Side chains at the interface of a nanobody and a BrnT family toxin

A tyrosine on a strand of the target, a bacterial BrnT family toxin, lay where two loops of a 121-residue nanobody met, taking a hydrogen bond from one and a leucine side chain from the other.

Target sequence: MEFEWDDDKSEACLRQRGFDFAYATQVFFDPGRTVLPDDRMIYGEVRYQVYGTVTGRLFVVVFTQRGGRFRIISARKANQREVKRYGRLQN

Starting nanobody sequence: EVQLLESGGGEVQPGGSLRLSCAASGFEIILFSMSWYRQAPGKQREWVSTIELIGNTKYAESVKGRFTISRDNAKNTLYLQMSSLRAEDTAVYYCAAKRRDRDTFEPIEYWGQGTLVTVKP

Predicted starting complex, target first:
């Protein structure tokens, strides 16, 4: 898998949330990950959400697919509701 | 109205090739994990191949190296290229589209009616 992103957004994520997009890409290698499409299209691009665990914590990464690459749009830790919902999928 | 319509089935000699198509309407396949299943006479339906949302492909062991799944999102069509066909590949082949609802995480599944592939002795 090849990834790309806006470097300024990744650095802002690191300052504000304590991790960068490079760290967040680990969710794509979680065998228990769940990928969901976003129903809203932006300029003909489909956005996706991937839920996956990194070091025991659930993350949510928003991305698009461009030319065989995954473009990371945003990344955050999952909230409590999402953790509970995700846990039900893992049973 | 949601529909999956398979085509391309037929009779073929052992070692031959066929390409199956599955045309989708009423939804966009780019939003779904797309799969082929098959059911031989007197047997349970079995999974054949999947192309997932992020483009990775998976195959049943019995078809690896002989079958190739692909999709054309612009044509809203899923394909299965079958080669080196064997008698045990004789079955009705079904197209399936699967995803989860964004809000509830409940499964959403659509199925086609199937297309018959017969590999002659």
């Amino acid at each position: 898998m090849e990834f790309e992103w806006d470097d300024d957004k990744s650095e802002a994520c690191l300052r504000q949330r304590g991790f960068d997009f490079a760290y967040a890409t680990q969710v794509f290698f979680d065998p228990g990950r769940t990928v969901l499409p976003d129903d809203r299209m932006i300029y003909g691009e489909v956005r996706y959400q991937v839920y996956g665990t990194v070091t025991g914590r659930l993350f949510v990464v928003v991305f698009t697919q461009r030319g065989g690459r995954f473009r990371i749009i945003s990344a955050r830790k999952a909230n409590q509701r999402e953790v509970k919902r995700y846990g039900r999928l893992q049973n | 109205e949601v529909q999956l319509l398979e085509s391309g089935g037929g009779e073929v000699q052992p070692g031959g090739s066929l390409r199956l198509s599955c045309a989708a309407s009423g939804f966009e396949i780019i939003l779904f994990s797309m799969s082929w299943y098959r059911q031989a006479p007197g047997k349970q339906r079995e999974w054949v191949s999947t192309i997932e949302l992020i483009g990775n492909t998976k195959y049943a062991e019995s078809v690896k190296g002989r079958f190739t799944i692909s999709r054309d999102n612009a044509k809203n069509t899923l394909y299965l290229q079958m080669s080196s066909l064997r008698a045990e590949d004789t079955a009705v082949y079904y197209c399936a589209a699967k995803r989860r609802d964004r809000d509830t995480f409940e499964p959403i599944e659509y199925w086609g009616q199937g297309t018959l592939v017969t590999v002659k002795p």

Numbering is sequential along each chain and follows no antibody scheme. That tyrosine, target Y48, contacted binder I30 in CDR1 and L53 in CDR2, while CDR3 reached the target's acidic loop at D38 and D39 and its helical residues R85 and L89. Every structure and outcome here was computed, and none was confirmed by experiment.

The I54→F mutant was predicted to bind the target worse than the starting design. In CDR2, I54 had packed against target V35, F63 and F70, and the mutant could not be placed reliably. Phenylalanine is also hydrophobic, so its size or shape may have been the difficulty.

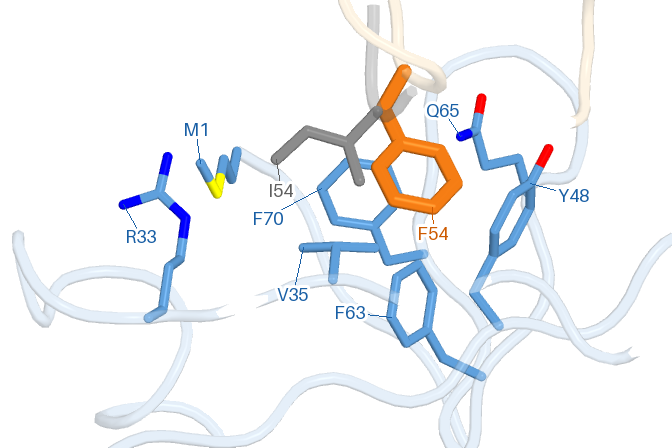
I54→F laid onto the earlier pose near target V35, F63 and F70, with the old side chain gray, the new one orange and target residues blue. Each close-up shows one of several predicted models, with close polar atoms joined by dashes; the text counts only contacts that most of the models share.

When it came to I30→W/L53→E, predicted binding got worse. The backbone of binder I30 had hydrogen-bonded to target Y48, and L53 had rested on target V35 and Y48. No dependable complex emerged. A charge on that nonpolar surface could be costly, but so could the bulky tryptophan.

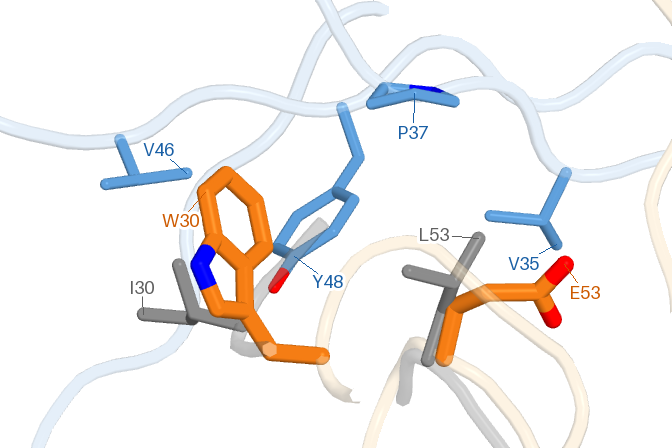
I30→W and L53→E with target V35, P37, V46 and Y48.

Mutant I30→V/F105→L behaved in the model as a compromised binder. Besides altering the CDR1 residue bonded to target Y48, it removed a CDR3 ring that had lain against target L36, Y51, R85 and L89. Both side chains shrank, but with the pose uncertain, neither could be singled out.

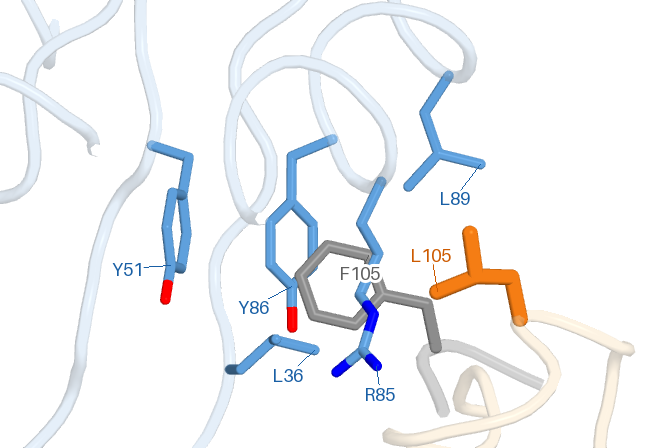
F105→L among target L36, Y51, R85, Y86 and L89.

Introduced into the starting design, N56→F produced no net change in predicted binding. The CDR2 asparagine had only grazed target R33, whereas phenylalanine lay against target M1. This apparently peripheral contact brought no clear benefit, and N56 stayed.

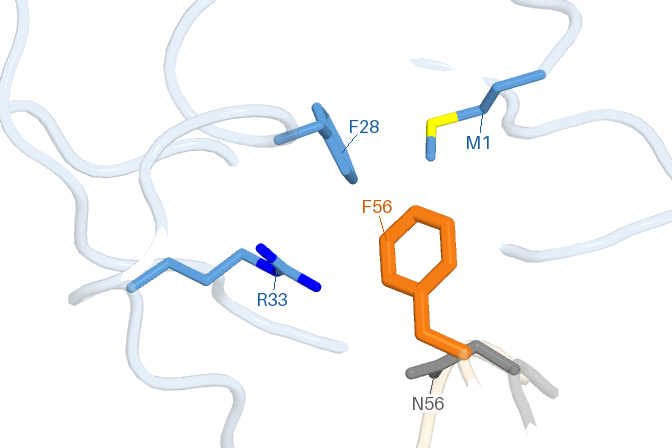
N56→F near target M1, F28 and R33.

The I54→Q/F105→Q mutant was predicted to bind worse. Polar amides replaced two hydrophobic side chains, one facing target V35, F63 and F70, the other facing the patch around target L36 and Y51. The model found no convincing arrangement, plausibly because nonpolar packing suffered at either or both sites.

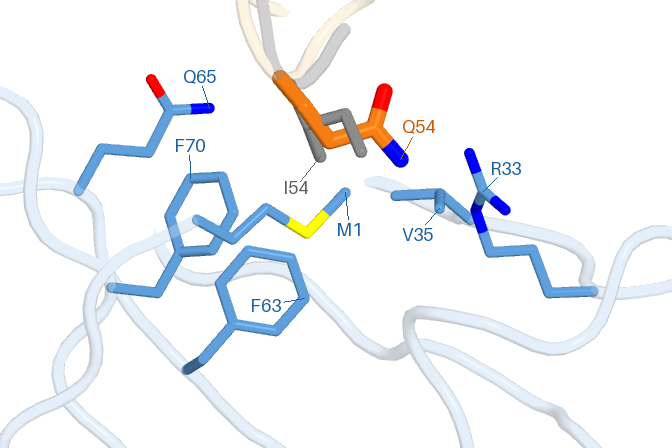
I54→Q superimposed on the earlier pose, with target V35, F63 and F70.

With F105→W, predicted binding got better. Tryptophan kept the contacts with target L36, Y51, R85 and L89 and added target Y86. Its larger ring system probably covered more of this surface between strands and helix, where tyrosines, leucines and the long stem of an arginine suit an aromatic partner. This mutant became the best design so far.

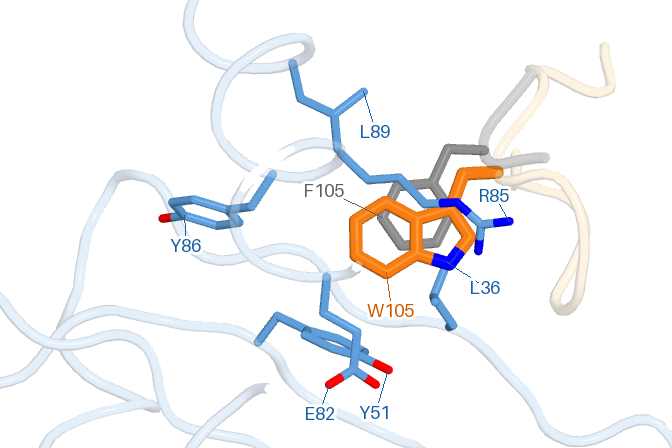
F105→W among target L36, Y51, R85, Y86 and L89.

Mutant D103→T was modelled as equivalent to the best design so far and was not kept. Both residues hydrogen-bonded to target R85 through the CDR3 backbone, which may explain why the side chain's charge was dispensable.

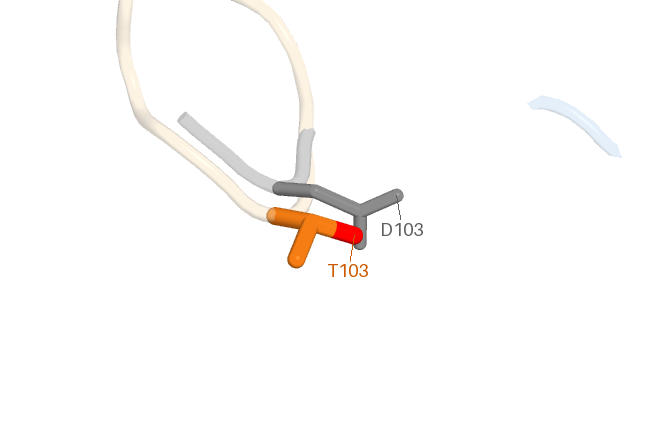
D103→T, with no target residue near enough to be drawn.

Introduced into the best design so far, I30→Q/R102→Y produced a large loss in predicted binding. Binder I30 had been touching target V46 as well as bonding to Y48. In CDR3, R102 had packed against target D38 and formed a salt bridge with it, despite the like charge of target R40 nearby. The mutant had no trustworthy pose, and tyrosine could not have supplied that ion pair.

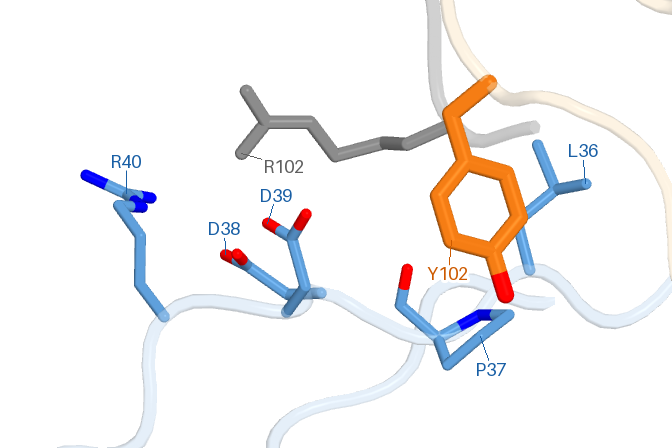
R102→Y laid onto the earlier pose beside target D38, D39 and R40.

The I30→V/R102→Y mutant was predicted to bind far worse. Valine kept binder position 30 hydrophobic, as might suit target V46, yet the complex was again unresolved. Suspicion therefore fell on the shared loss of the salt bridge to target D38, although R102→Y was never tested alone.

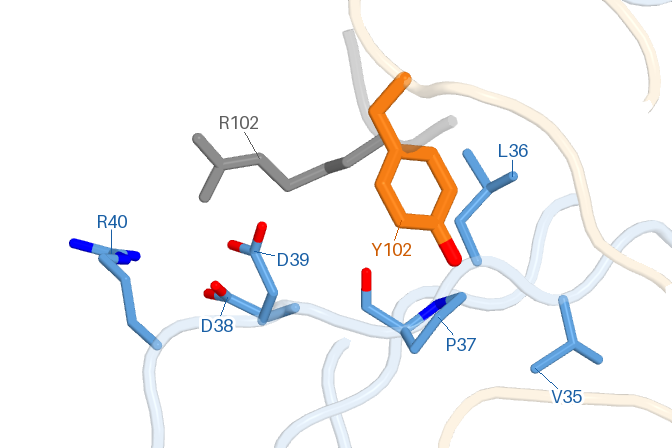
R102→Y superimposed on the earlier pose, with target V35 through R40.

As for L31→I/E52→M, computed binding got far worse. In CDR1, L31 had leaned on target P37 and V46, and in CDR2, E52 had formed a salt bridge with target R33. Isoleucine branches closer to the backbone and methionine has no charge, so either mutation might explain why no reliable placement was found.

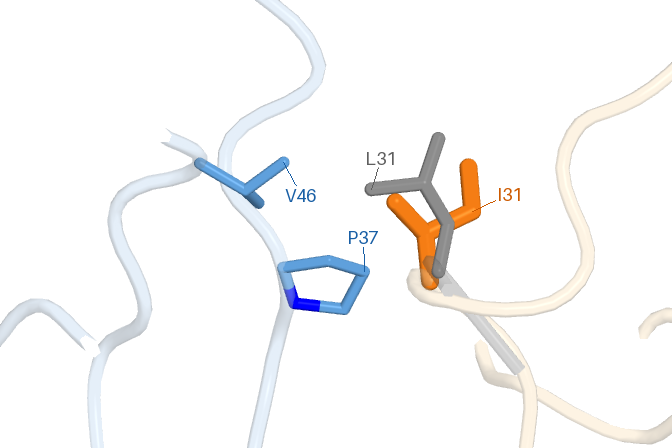
L31→I laid onto the earlier pose next to target P37 and V46.

Mutant S33→E/D103→E behaved in the model as an improved binder. Binder position 33, in CDR1, made no stable target contact before or after, and position 103 kept its backbone bond to target R85. Elsewhere, binder R99 lost its packing against target P37. These contacts did not explain the gain. Both mutations were carried forward alongside W105.

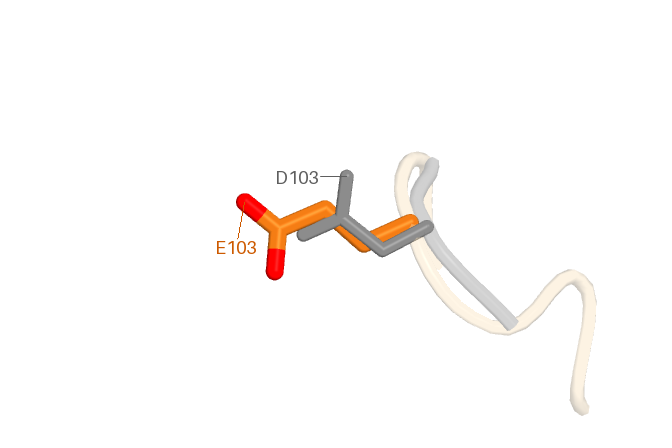
D103→E, with no target residue within drawing distance.

Placed in this new background, R99→W produced a large loss in predicted binding. The CDR3 arginine had formed a salt bridge with target D39, and with tryptophan the model could not settle on a complex. This single mutation suggested that the acidic loop needed a positive partner, though the ring's bulk may also have interfered.

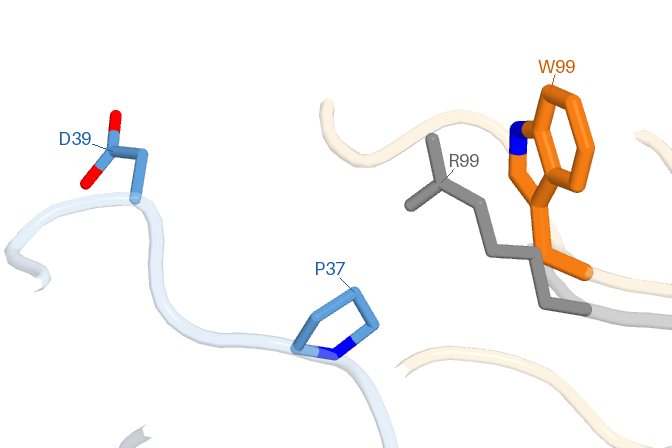
R99→W beside target P37 and D39.

The R100→Y mutant was predicted to bind about as well as the best design so far. This CDR3 arginine had touched target L89, while tyrosine also reached target T34 and L36. Wider contact did not translate into a better result, and R100 stayed.

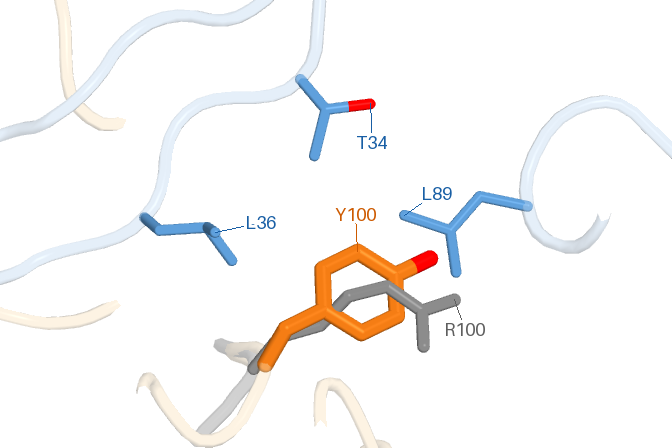
R100→Y with target T34, L36 and L89.

When it came to L53→I/E103→D, predicted binding got better. Like leucine, I53 packed against target V35 and Y48 and made a backbone hydrogen bond to target Q65, and the restored D103 kept the bond to target R85. Binder R99 regained its contact with target P37, while binder I54 lost target V35. A subtle repositioning may have helped, but neither mutation could be credited alone. Both were kept.

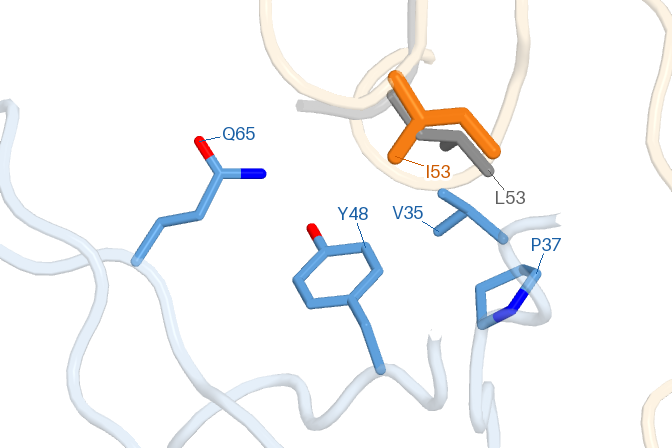
L53→I among target V35, P37, Y48 and Q65.

Mutant L31→K/T104→D was modelled as a severely compromised binder. L31 had packed against target P37, D39 and V46, whereas T104 in CDR3 had only brushed target R85. Although each new charge might seem to complement a target neighbor, no credible pose resulted. Losing leucine's nonpolar fit was one plausible cause, but the aspartate could have contributed.

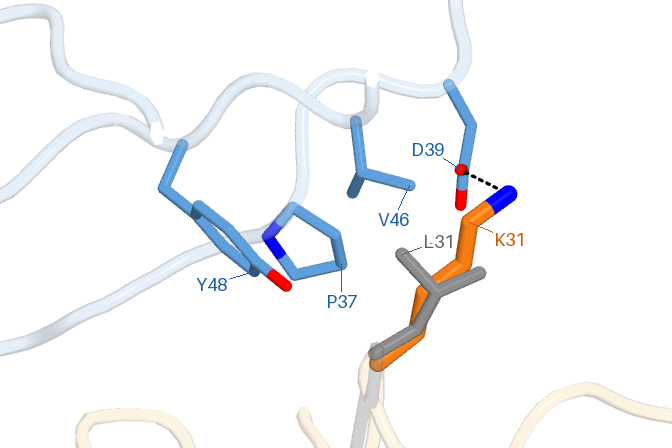
L31→K near target P37, D39, V46 and Y48.

Introduced into the best design so far, R100→Y/W105→Q produced a large loss in computed binding. R100 had touched target L89 and W105 had covered the patch from target L36 and Y51 to the helix, but the mutant's position was uncertain. Since R100→Y alone had been tolerated in an earlier background, removing the tryptophan was the likelier cause.

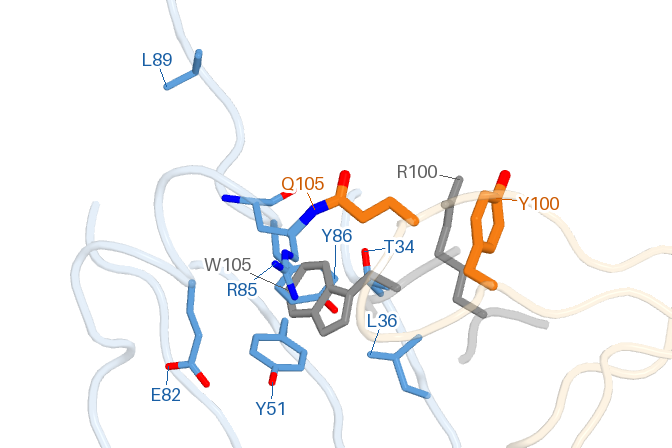
R100→Y and W105→Q with target T34, L36, Y51, R85, Y86 and L89.

The I30→E mutant was predicted to bind about as well as the best design so far and was not adopted. Glutamate gave up the packing against target V46 but still hydrogen-bonded to target Y48. This tolerance hinted that the earlier losses involving binder position 30 owed more to the accompanying mutations, although different replacements need not behave alike.

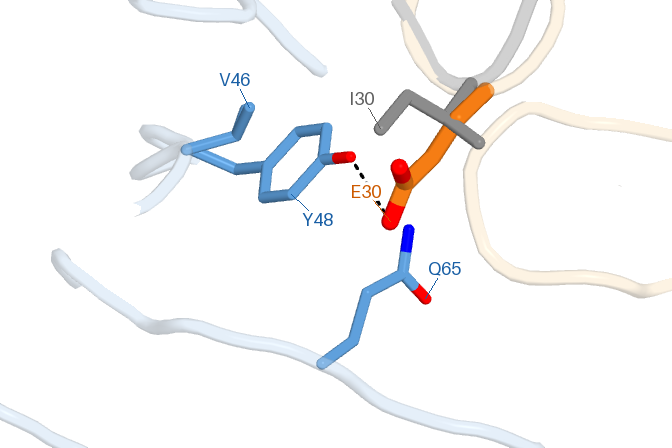
I30→E beside target V46, Y48 and Q65.

The best design overall carried S33→E/L53→I/F105→W, with position 103 back at its original aspartate. Its predicted binding was far better than that of the starting design, and its interface was modelled with moderate confidence.

Final nanobody sequence: EVQLLESGGGEVQPGGSLRLSCAASGFEIILFEMSWYRQAPGKQREWVSTIEIIGNTKYAESVKGRFTISRDNAKNTLYLQMSSLRAEDTAVYYCAAKRRDRDTWEPIEYWGQGTLVTVKP

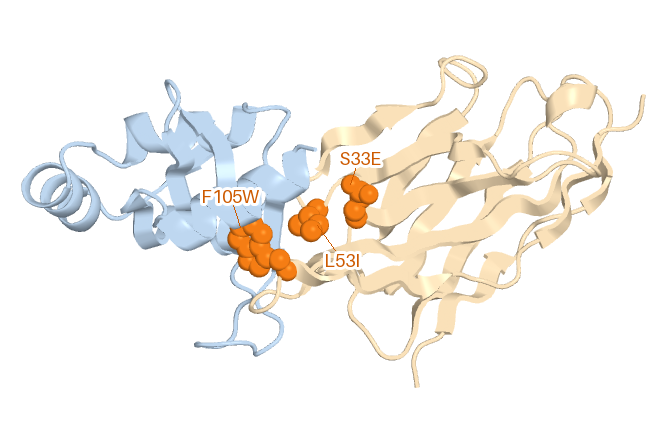
The whole final complex, with the target pale blue, the binder pale orange and the side chains that differ from the start as orange spheres.

For this target, the predictions favored a large aromatic side chain at binder position 105, with tryptophan the best of those tried against target L36, Y51, R85, Y86 and L89. They also favored aliphatic residues on the nonpolar surfaces: binder L31 against target P37 and V46, I53 against target V35 and Y48, and I54 against target F63 and F70. Opposite charges completed the interface, pairing binder R99 with target D39, binder R102 with target D38, and binder E52 with target R33. The evidence at binder positions 31, 52, 53 and 102 came only from paired mutations, as did that for binder E33, which had no steady target contact.

Binder positions 30, 56, 100 and 103 each accepted a quite different side chain with little predicted effect. The changes to avoid, as far as the predictions showed, were phenylalanine at 54 and tryptophan at 99, and probably also a smaller or polar residue at 105, a charge at 31 or 53, and any replacement that removed one of the salt bridges.